Q: Which surface of the bacterial ribosome-associated translation inhibitor RaiA does this nanobody cover?

The target is: MIEAITITGIKYDLDDTTKKYVTKKIGRLDRYLPKHARKSVTADVRLKEVNKDHGNKYEAEVVLTVPGGVVEASDSTVNMLAAVDIVEMKLMTQLRKYKQATMPHVGSRGVLSRFKRSYARES

The starting nanobody is: QVQLVESGGGLVQAGGSLRLSCAASGFTISTKNMGWYRQAPGKEREFVAAIGWLSGSTYYADSVKGRFTISRDNAKNTVYLQMNSLKPEDTAVYYCAVSDGVTLTNPAFVDYWGQGTQVTVSS

Modelled complex:
Amino acid sequence: MIEAITITGIKYDLDDTTKKYVTKKIGRLDRYLPKHARKSVTADVRLKEVNKDHGNKYEAEVVLTVPGGVVEASDSTVNMLAAVDIVEMKLMTQLRKYKQATMPHVGSRGVLSRFKRSYARES
Amino acid sequence: QVQLVESGGGLVQAGGSLRLSCAASGFTISTKNMGWYRQAPGKEREFVAAIGWLSGSTYYADSVKGRFTISRDNAKNTVYLQMNSLKPEDTAVYYCAVSDGVTLTNPAFVDYWGQGTQVTVSS
């Protein structure tokens, strides 16, 4: 579980039910990290009420700080917990990319090379 | 078609300044992690600076921290590197880089590279 999670409400009243939901959903994202990154990962979660007189009233923004950089996602919808779910899925995809690119070769030359072959664009 | 075109390189005396630009086409930078790498002759391409799209967080190699500033202008679809207090050790080809999702501290994260611009710092 990611232990260093900061949750901030911005023009949004942050209650305990929402804090528990975010902590559980975002906190489990360390399972997609390589072992060496799991102890140092931090999460900054910002929950915003936006466009309250129009659709997509709630925005979730999450920044994960990992060794060597950040992994970031945001989305908005009519339901805050649904926005958190969408952001969690986006982060999971990005963390899988991070893990594939940063895993050491363990007797294997193929994992990173196969990843680069799939994305091999040097322009 | 995705393209990154660097400009602003050249010859400068030590202690001088240059501003590099990276104009992106075929995609919008507003949701992409952007960065700068450099490669001196006979050396591996190394990380210089990166900027996240959501948080605006910036990251620098220790060798350039305090002297270089990365910035973005989403309206112009352009990323900048302001280089101050230049040293002969900064002599290299500078490459713009883009990644979907992960901030660019490892070249394996890069989805597309620019063609590079030469920076030469004379003593």

A: It covers a patch of beta sheet, including target G69 to S74, and a neighboring helix bearing target K97, Y98 and A101. The binder's CDR2 loop lies against the sheet, while CDR3 reaches both sheet and helix. Numbering runs sequentially along each chain, not by an antibody scheme. All structures and effects described here are a structural model's predictions, plausible but untested by experiment.

Q: What does G52L do in the binder's CDR2?

A: The mutant is predicted to bind more weakly than the start. G52 only grazes target E72, and with leucine the binder cannot be placed reliably. A greasy, branched side chain may suit that acidic neighbor poorly.

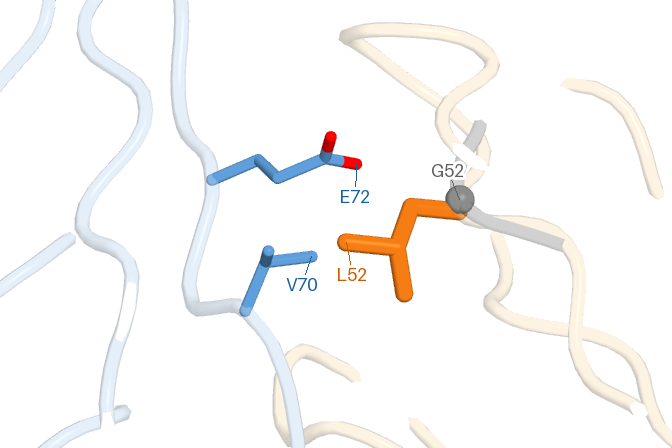
G52L is overlaid on the earlier pose near target V70 and E72, with the old side chain gray, the new one orange and target residues blue. In every panel, a dashed line is a polar contact in that particular model; the discussion ignores those that don't recur across predictions.

Q: What about Y59L+F109K, one in each loop?

A: Predicted binding is reduced. Y59 rests on target V70, and F109 on target Y98, A101 and T102. The mutant has no dependable pose. Losing both aromatic rings probably costs packing, but neither substitution can be blamed alone.

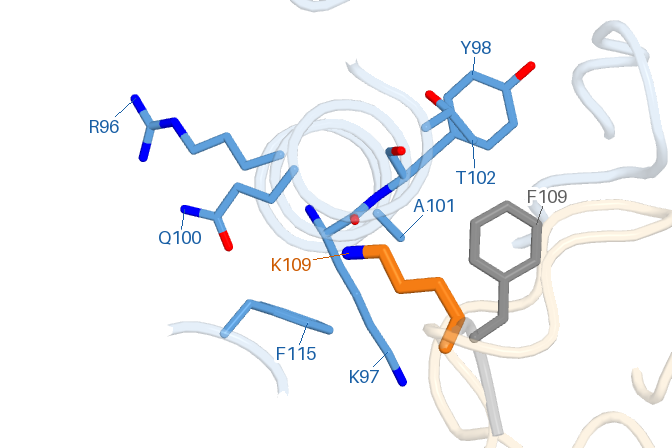
F109K is overlaid on the earlier pose near target K97, Y98, A101 and T102.

Q: And S55D+N106T?

A: This pair underperforms in silico. S55 hydrogen bonds to target E72 through both backbone and side chain, while N106 has no lasting partner. The new arrangement is uncertain, though an aspartate beside a glutamate suggests charge repulsion.

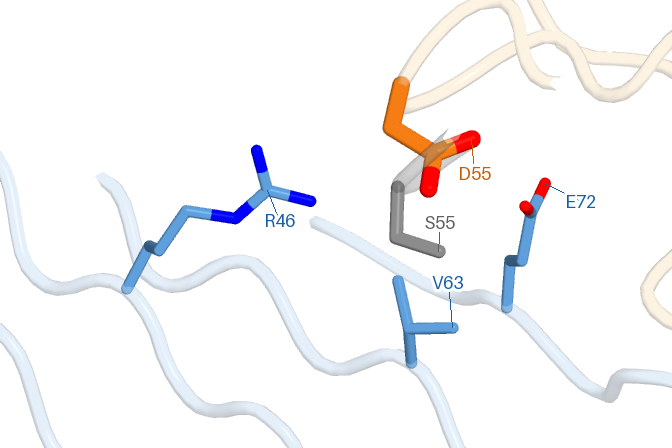
S55D is shown with target R46, V63 and E72.

Q: How does L54Y fare in CDR2?

A: It is predicted to be harmful. L54 nestles against target E61, E72, A73 and S74, and its backbone bonds to E72. No convincing complex emerges with tyrosine, whose longer, rigid ring may fit this spot across the strands poorly.

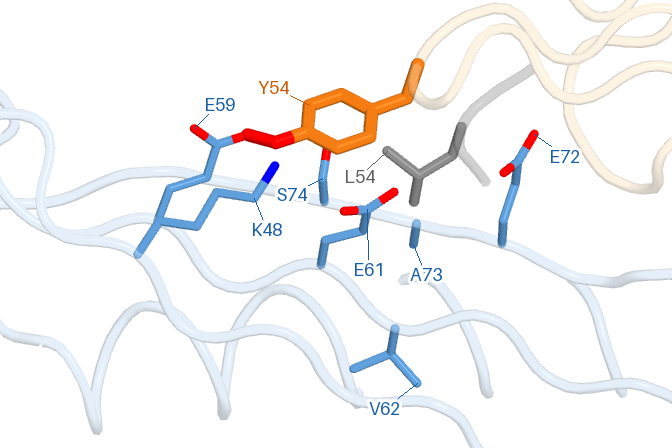
L54Y is shown with target E61, E72, A73 and S74.

Q: What happens with T105S in CDR3?

A: Predicted binding is reduced. T105 lies against target G68 and hydrogen bonds to its backbone. Serine keeps the hydroxyl but lacks a methyl group that might steady the loop in this design. With no reliable pose, the cause remains open.

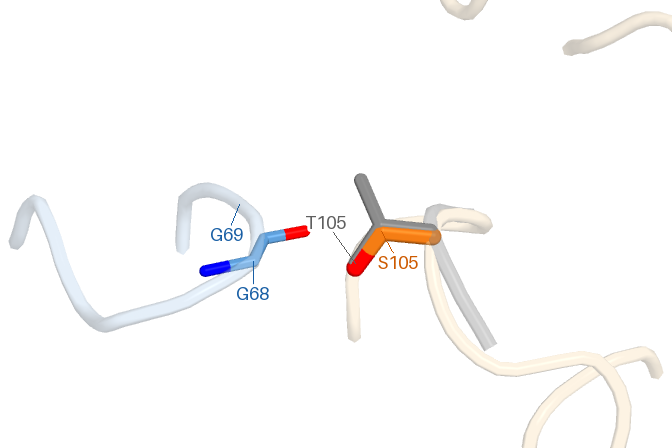
T105S is overlaid on the earlier pose near target G68 and G69.

Q: And D100Y+T103R, in the same loop?

A: The mutant is predicted to bind more weakly. The D100 backbone bonds to target K97. T103 lies against target G69 and V70, bonding to the V70 backbone through its own backbone and its hydroxyl. Arginine could disrupt that close pairing, but the mutant's placement is unresolved and tyrosine may contribute too.

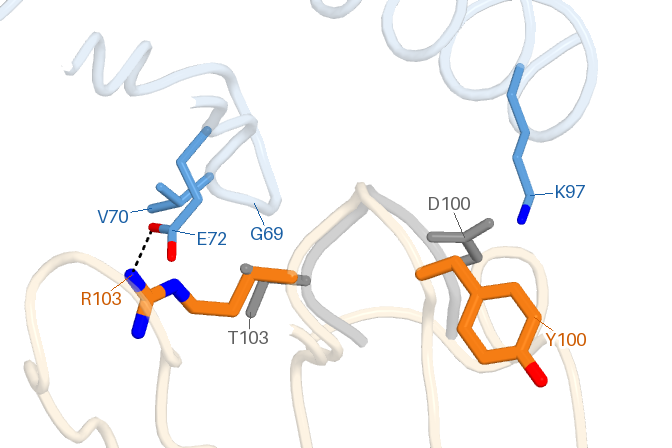
T103R and D100Y are shown with target G69, V70, E72 and K97.

Q: What does W53N do in CDR2?

A: Predicted binding is essentially unchanged, so the start is retained. Asparagine loses the ring's packing against target E72 but keeps the backbone bond. As the binder shifts, its G101 pairs with the target E72 backbone and its V102 meets target Q94. Meanwhile the S55 side chain releases target E72, and D100 releases target K97. These gains and losses may cancel.

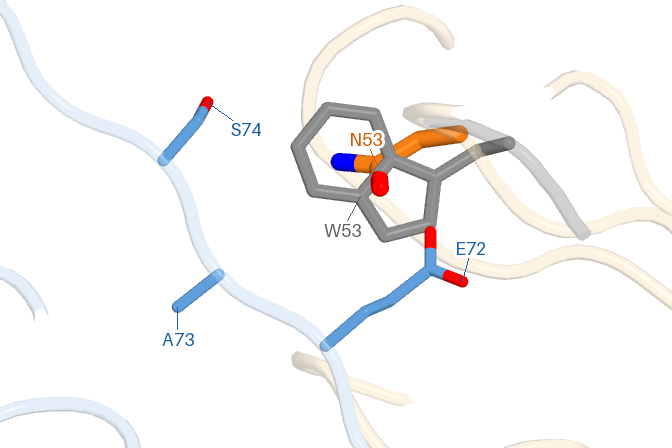
W53N is shown with target E72, A73 and S74.

Q: How about D100S+F109L in CDR3?

A: The pair is predicted to be harmless but no better, and is not kept. S100 loses the backbone bond to target K97, while L109 holds target Y98 and A101 but loses T102. In the shifted pose, binder V102 reaches target V71 and Q94, and N106 bonds to the target A101 backbone, perhaps compensating.

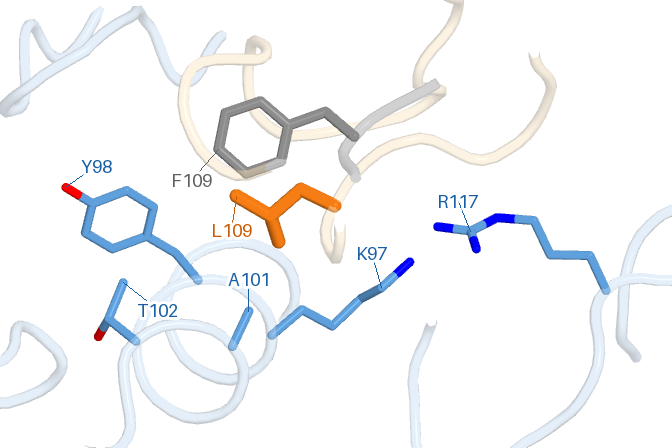
F109L is shown with target K97, Y98, A101 and T102.

Q: What about D111N, further along CDR3?

A: It underperforms in silico. D111 forms a salt bridge with target K97, and the mutant has no well-defined pose. Asparagine is similar in shape but neutral, which suggests that the charge matters here.

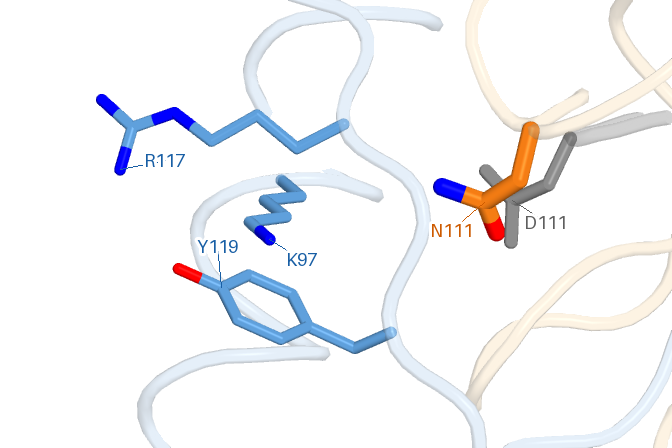
D111N is shown with target K97, R117 and Y119.

Q: What comes of T105S+N106I?

A: Predicted binding is about unchanged, and the start remains the best design so far. S105 keeps both interactions with target G68, while isoleucine gives the previously unengaged position 106 packing against target Y98 and T102. The pose moves, adding contacts with target V63, G69 and Q94, but D100 parts from target K97 and F109 from target T102. Since T105S alone is unfavorable, isoleucine appears to offset it.

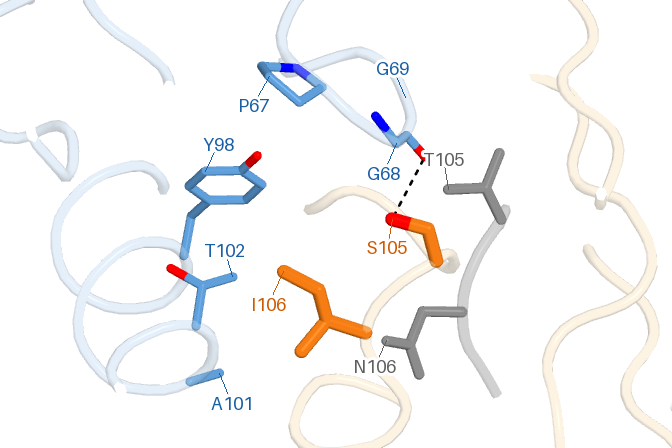
T105S and N106I are shown with target G68, G69, Y98, A101 and T102.

Q: And G52S+A108S, spanning both loops?

A: This mutant is predicted to bind far more tightly and becomes the best design so far. S52 hydrogen bonds to target E72, which glycine merely brushes. Position 108 only skims target A101, before and after. Binder Y59 gains target G69 and binder V102 gains target K97, while F109 loses target T102. The new hydrogen bond is a tempting explanation, but this pair cannot separate the two serines.

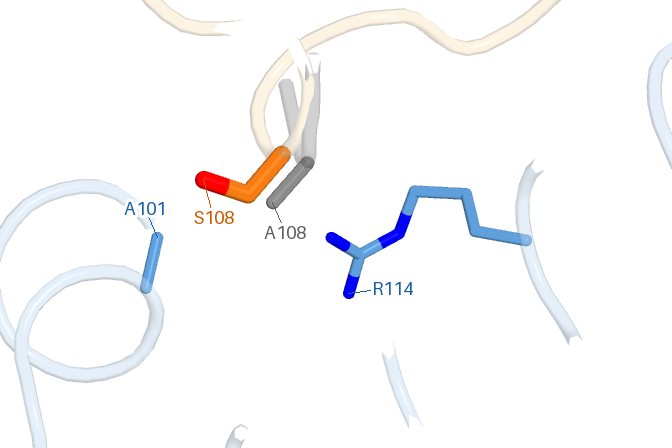
A108S is shown near target A101 and R114, with the old binder overlaid on the new pose.

Q: On that design, what does N106S do?

A: It is predicted to be harmless, without a gain, and is dropped. Neither asparagine nor serine holds a stable target contact in this pose, so exchanging these polar CDR3 residues probably disturbs little.

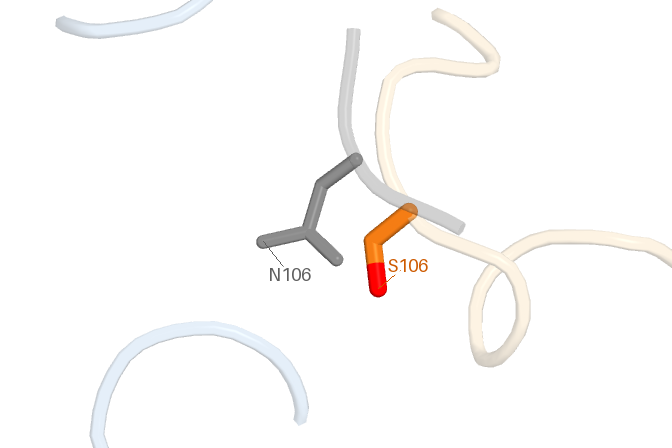
N106S is shown with no target residue near enough to draw.

Q: What about S99G, early in CDR3?

A: Predicted binding is improved, and the substitution is carried forward. S99 by now only grazes target K97, and glycine has no persistent contact. Elsewhere, D100 meets target Q94, binder G101 pairs with the target E72 backbone, and binder V102 trades target K97 for V71. S52 loses its bond to target E72. Glycine's flexibility may let CDR3 settle along the strand.

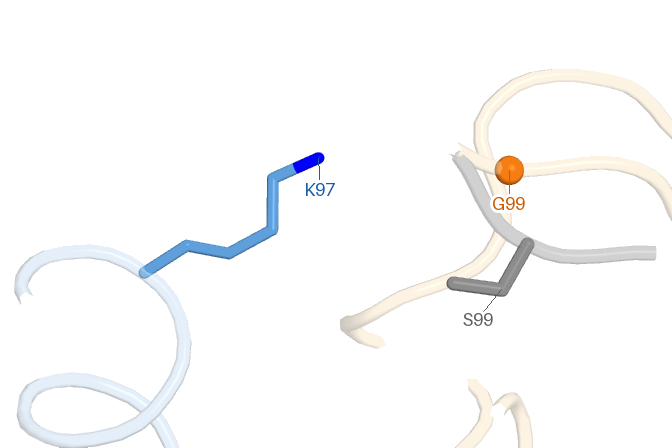
S99G is shown with target K97.

Q: How does S52Q compare?

A: Predicted binding is roughly unchanged, so serine stays. S52 lightly touches target V70 and E72, whereas glutamine packs against both and hydrogen bonds to E72. The binder shifts, and S55 loses target V63. There seems to be room for a longer polar residue, without net benefit.

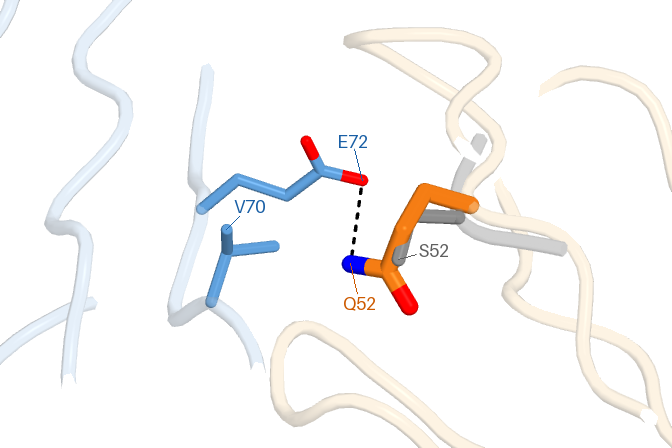
S52Q is shown with target V70 and E72.

Q: And S55D by itself?

A: It is predicted to be very harmful. S55 sits against target V63 and bonds to target E72, while the mutant finds no trustworthy placement. Aspartate replaces a hydrogen bond donor with a negative charge beside that glutamate, a likely cause that could also explain S55D+N106T.

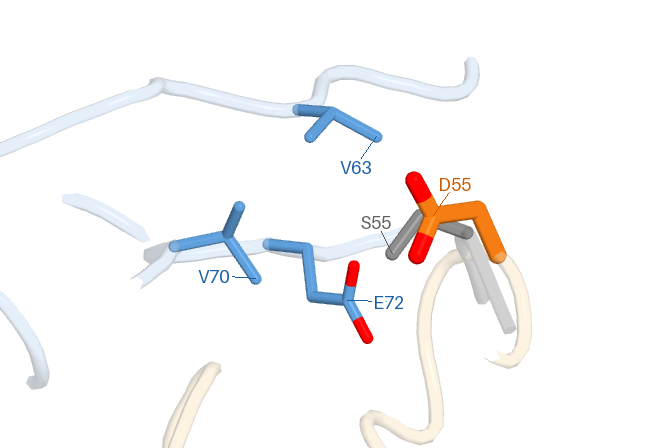
S55D is overlaid on the earlier pose near target V63, V70 and E72.

Q: What does the reversion S52G do?

A: The mutant is predicted to bind far more weakly. Serine brushes target V70 and E72, glycine brushes only E72, and D100 loses its packing against target Q94. With S108 still present, this isolates the value of S52. The contacts hardly explain so large an effect; serine may restrain the shape of CDR2.

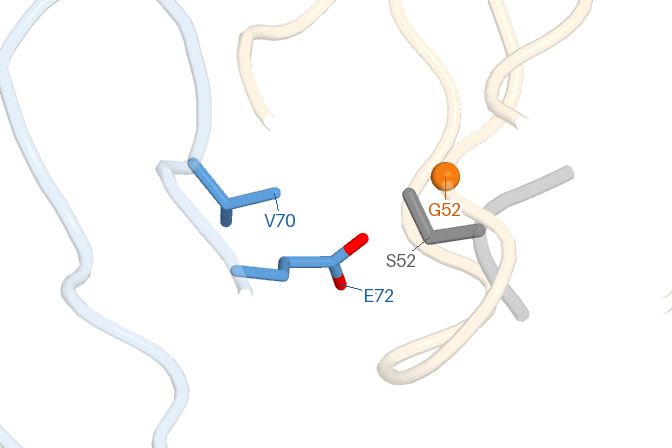
S52G is shown with target V70 and E72.

Q: What about L54N?

A: It underperforms by a wide margin in silico. Leucine covers target E61, V63 and E72. Asparagine packs against only E72 and loses the backbone bond there, though it gains a bond to target S74. S55 also loses target V63. One new polar contact apparently cannot replace leucine's nonpolar fit.

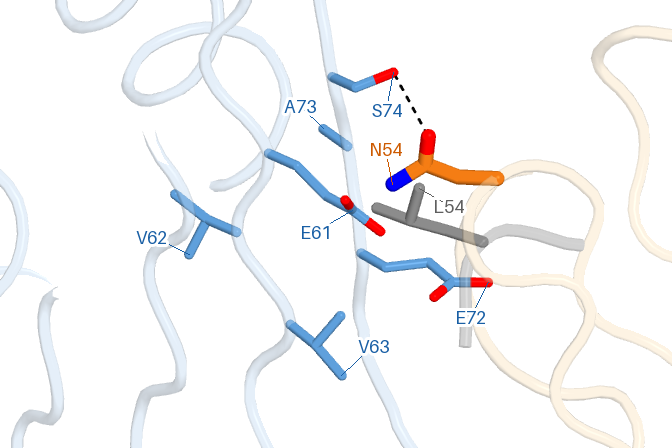
L54N is shown with target E61, V63, E72 and S74.

Q: And F109L by itself?

A: It outperforms the best design so far in silico and is kept. Phenylalanine contacts target K97, Y98 and A101; leucine retains K97 and A101. Binder N106 gains a bond to the target A101 backbone, as in D100S+F109L, so the smaller side chain may let the loop approach the helix. That earlier pair's neutral result could reflect D100S or the different background.

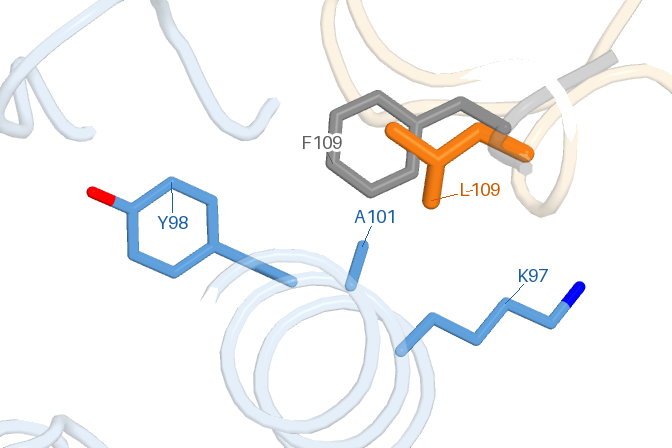
F109L is shown with target K97, Y98 and A101.

Q: Which design is best overall?

A: The one carrying G52S+S99G+A108S+F109L, which is predicted to bind far more tightly than the start and has a confidently modelled interface.

Its sequence is: QVQLVESGGGLVQAGGSLRLSCAASGFTISTKNMGWYRQAPGKEREFVAAISWLSGSTYYADSVKGRFTISRDNAKNTVYLQMNSLKPEDTAVYYCAVGDGVTLTNPSLVDYWGQGTQVTVSS

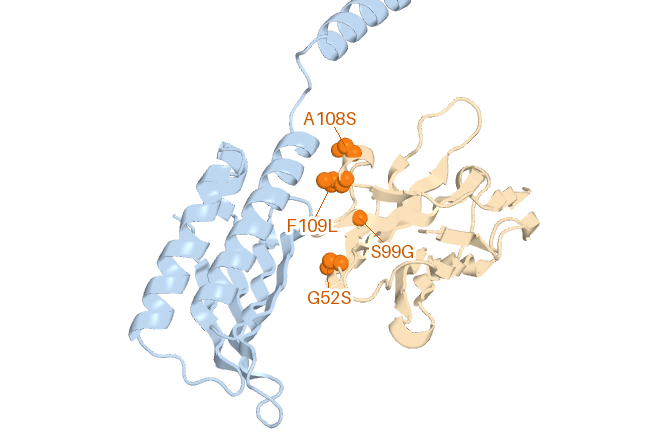
The whole final complex shows the target in pale blue, the binder in pale orange and side chains that differ from the start as orange spheres.

Q: What does this target want from a binder?

A: The predictions favor hydrogen bonds along the target strand, flanked by nonpolar packing. Binder G101 and T103 pair with the backbones of target E72 and V70, while binder V102 bridges to the helix by touching target V71, Q94 and Y98.

In CDR2, they favor a neutral polar residue at 52, either serine or glutamine, leucine at 54 across the strands, and serine at 55 to bond with target E72. In CDR3, they favor glycine at 99 and leucine at 109 against the helix. Positions 53 and 106 tolerate some change in the backgrounds tried, and the contribution of S108 is never isolated.

They disfavor glycine or leucine at 52, tyrosine or asparagine at 54, and aspartate at 55. They also argue for keeping T105 and the charge of D111, although that evidence comes from the starting design and neither is a steady contact in the final one.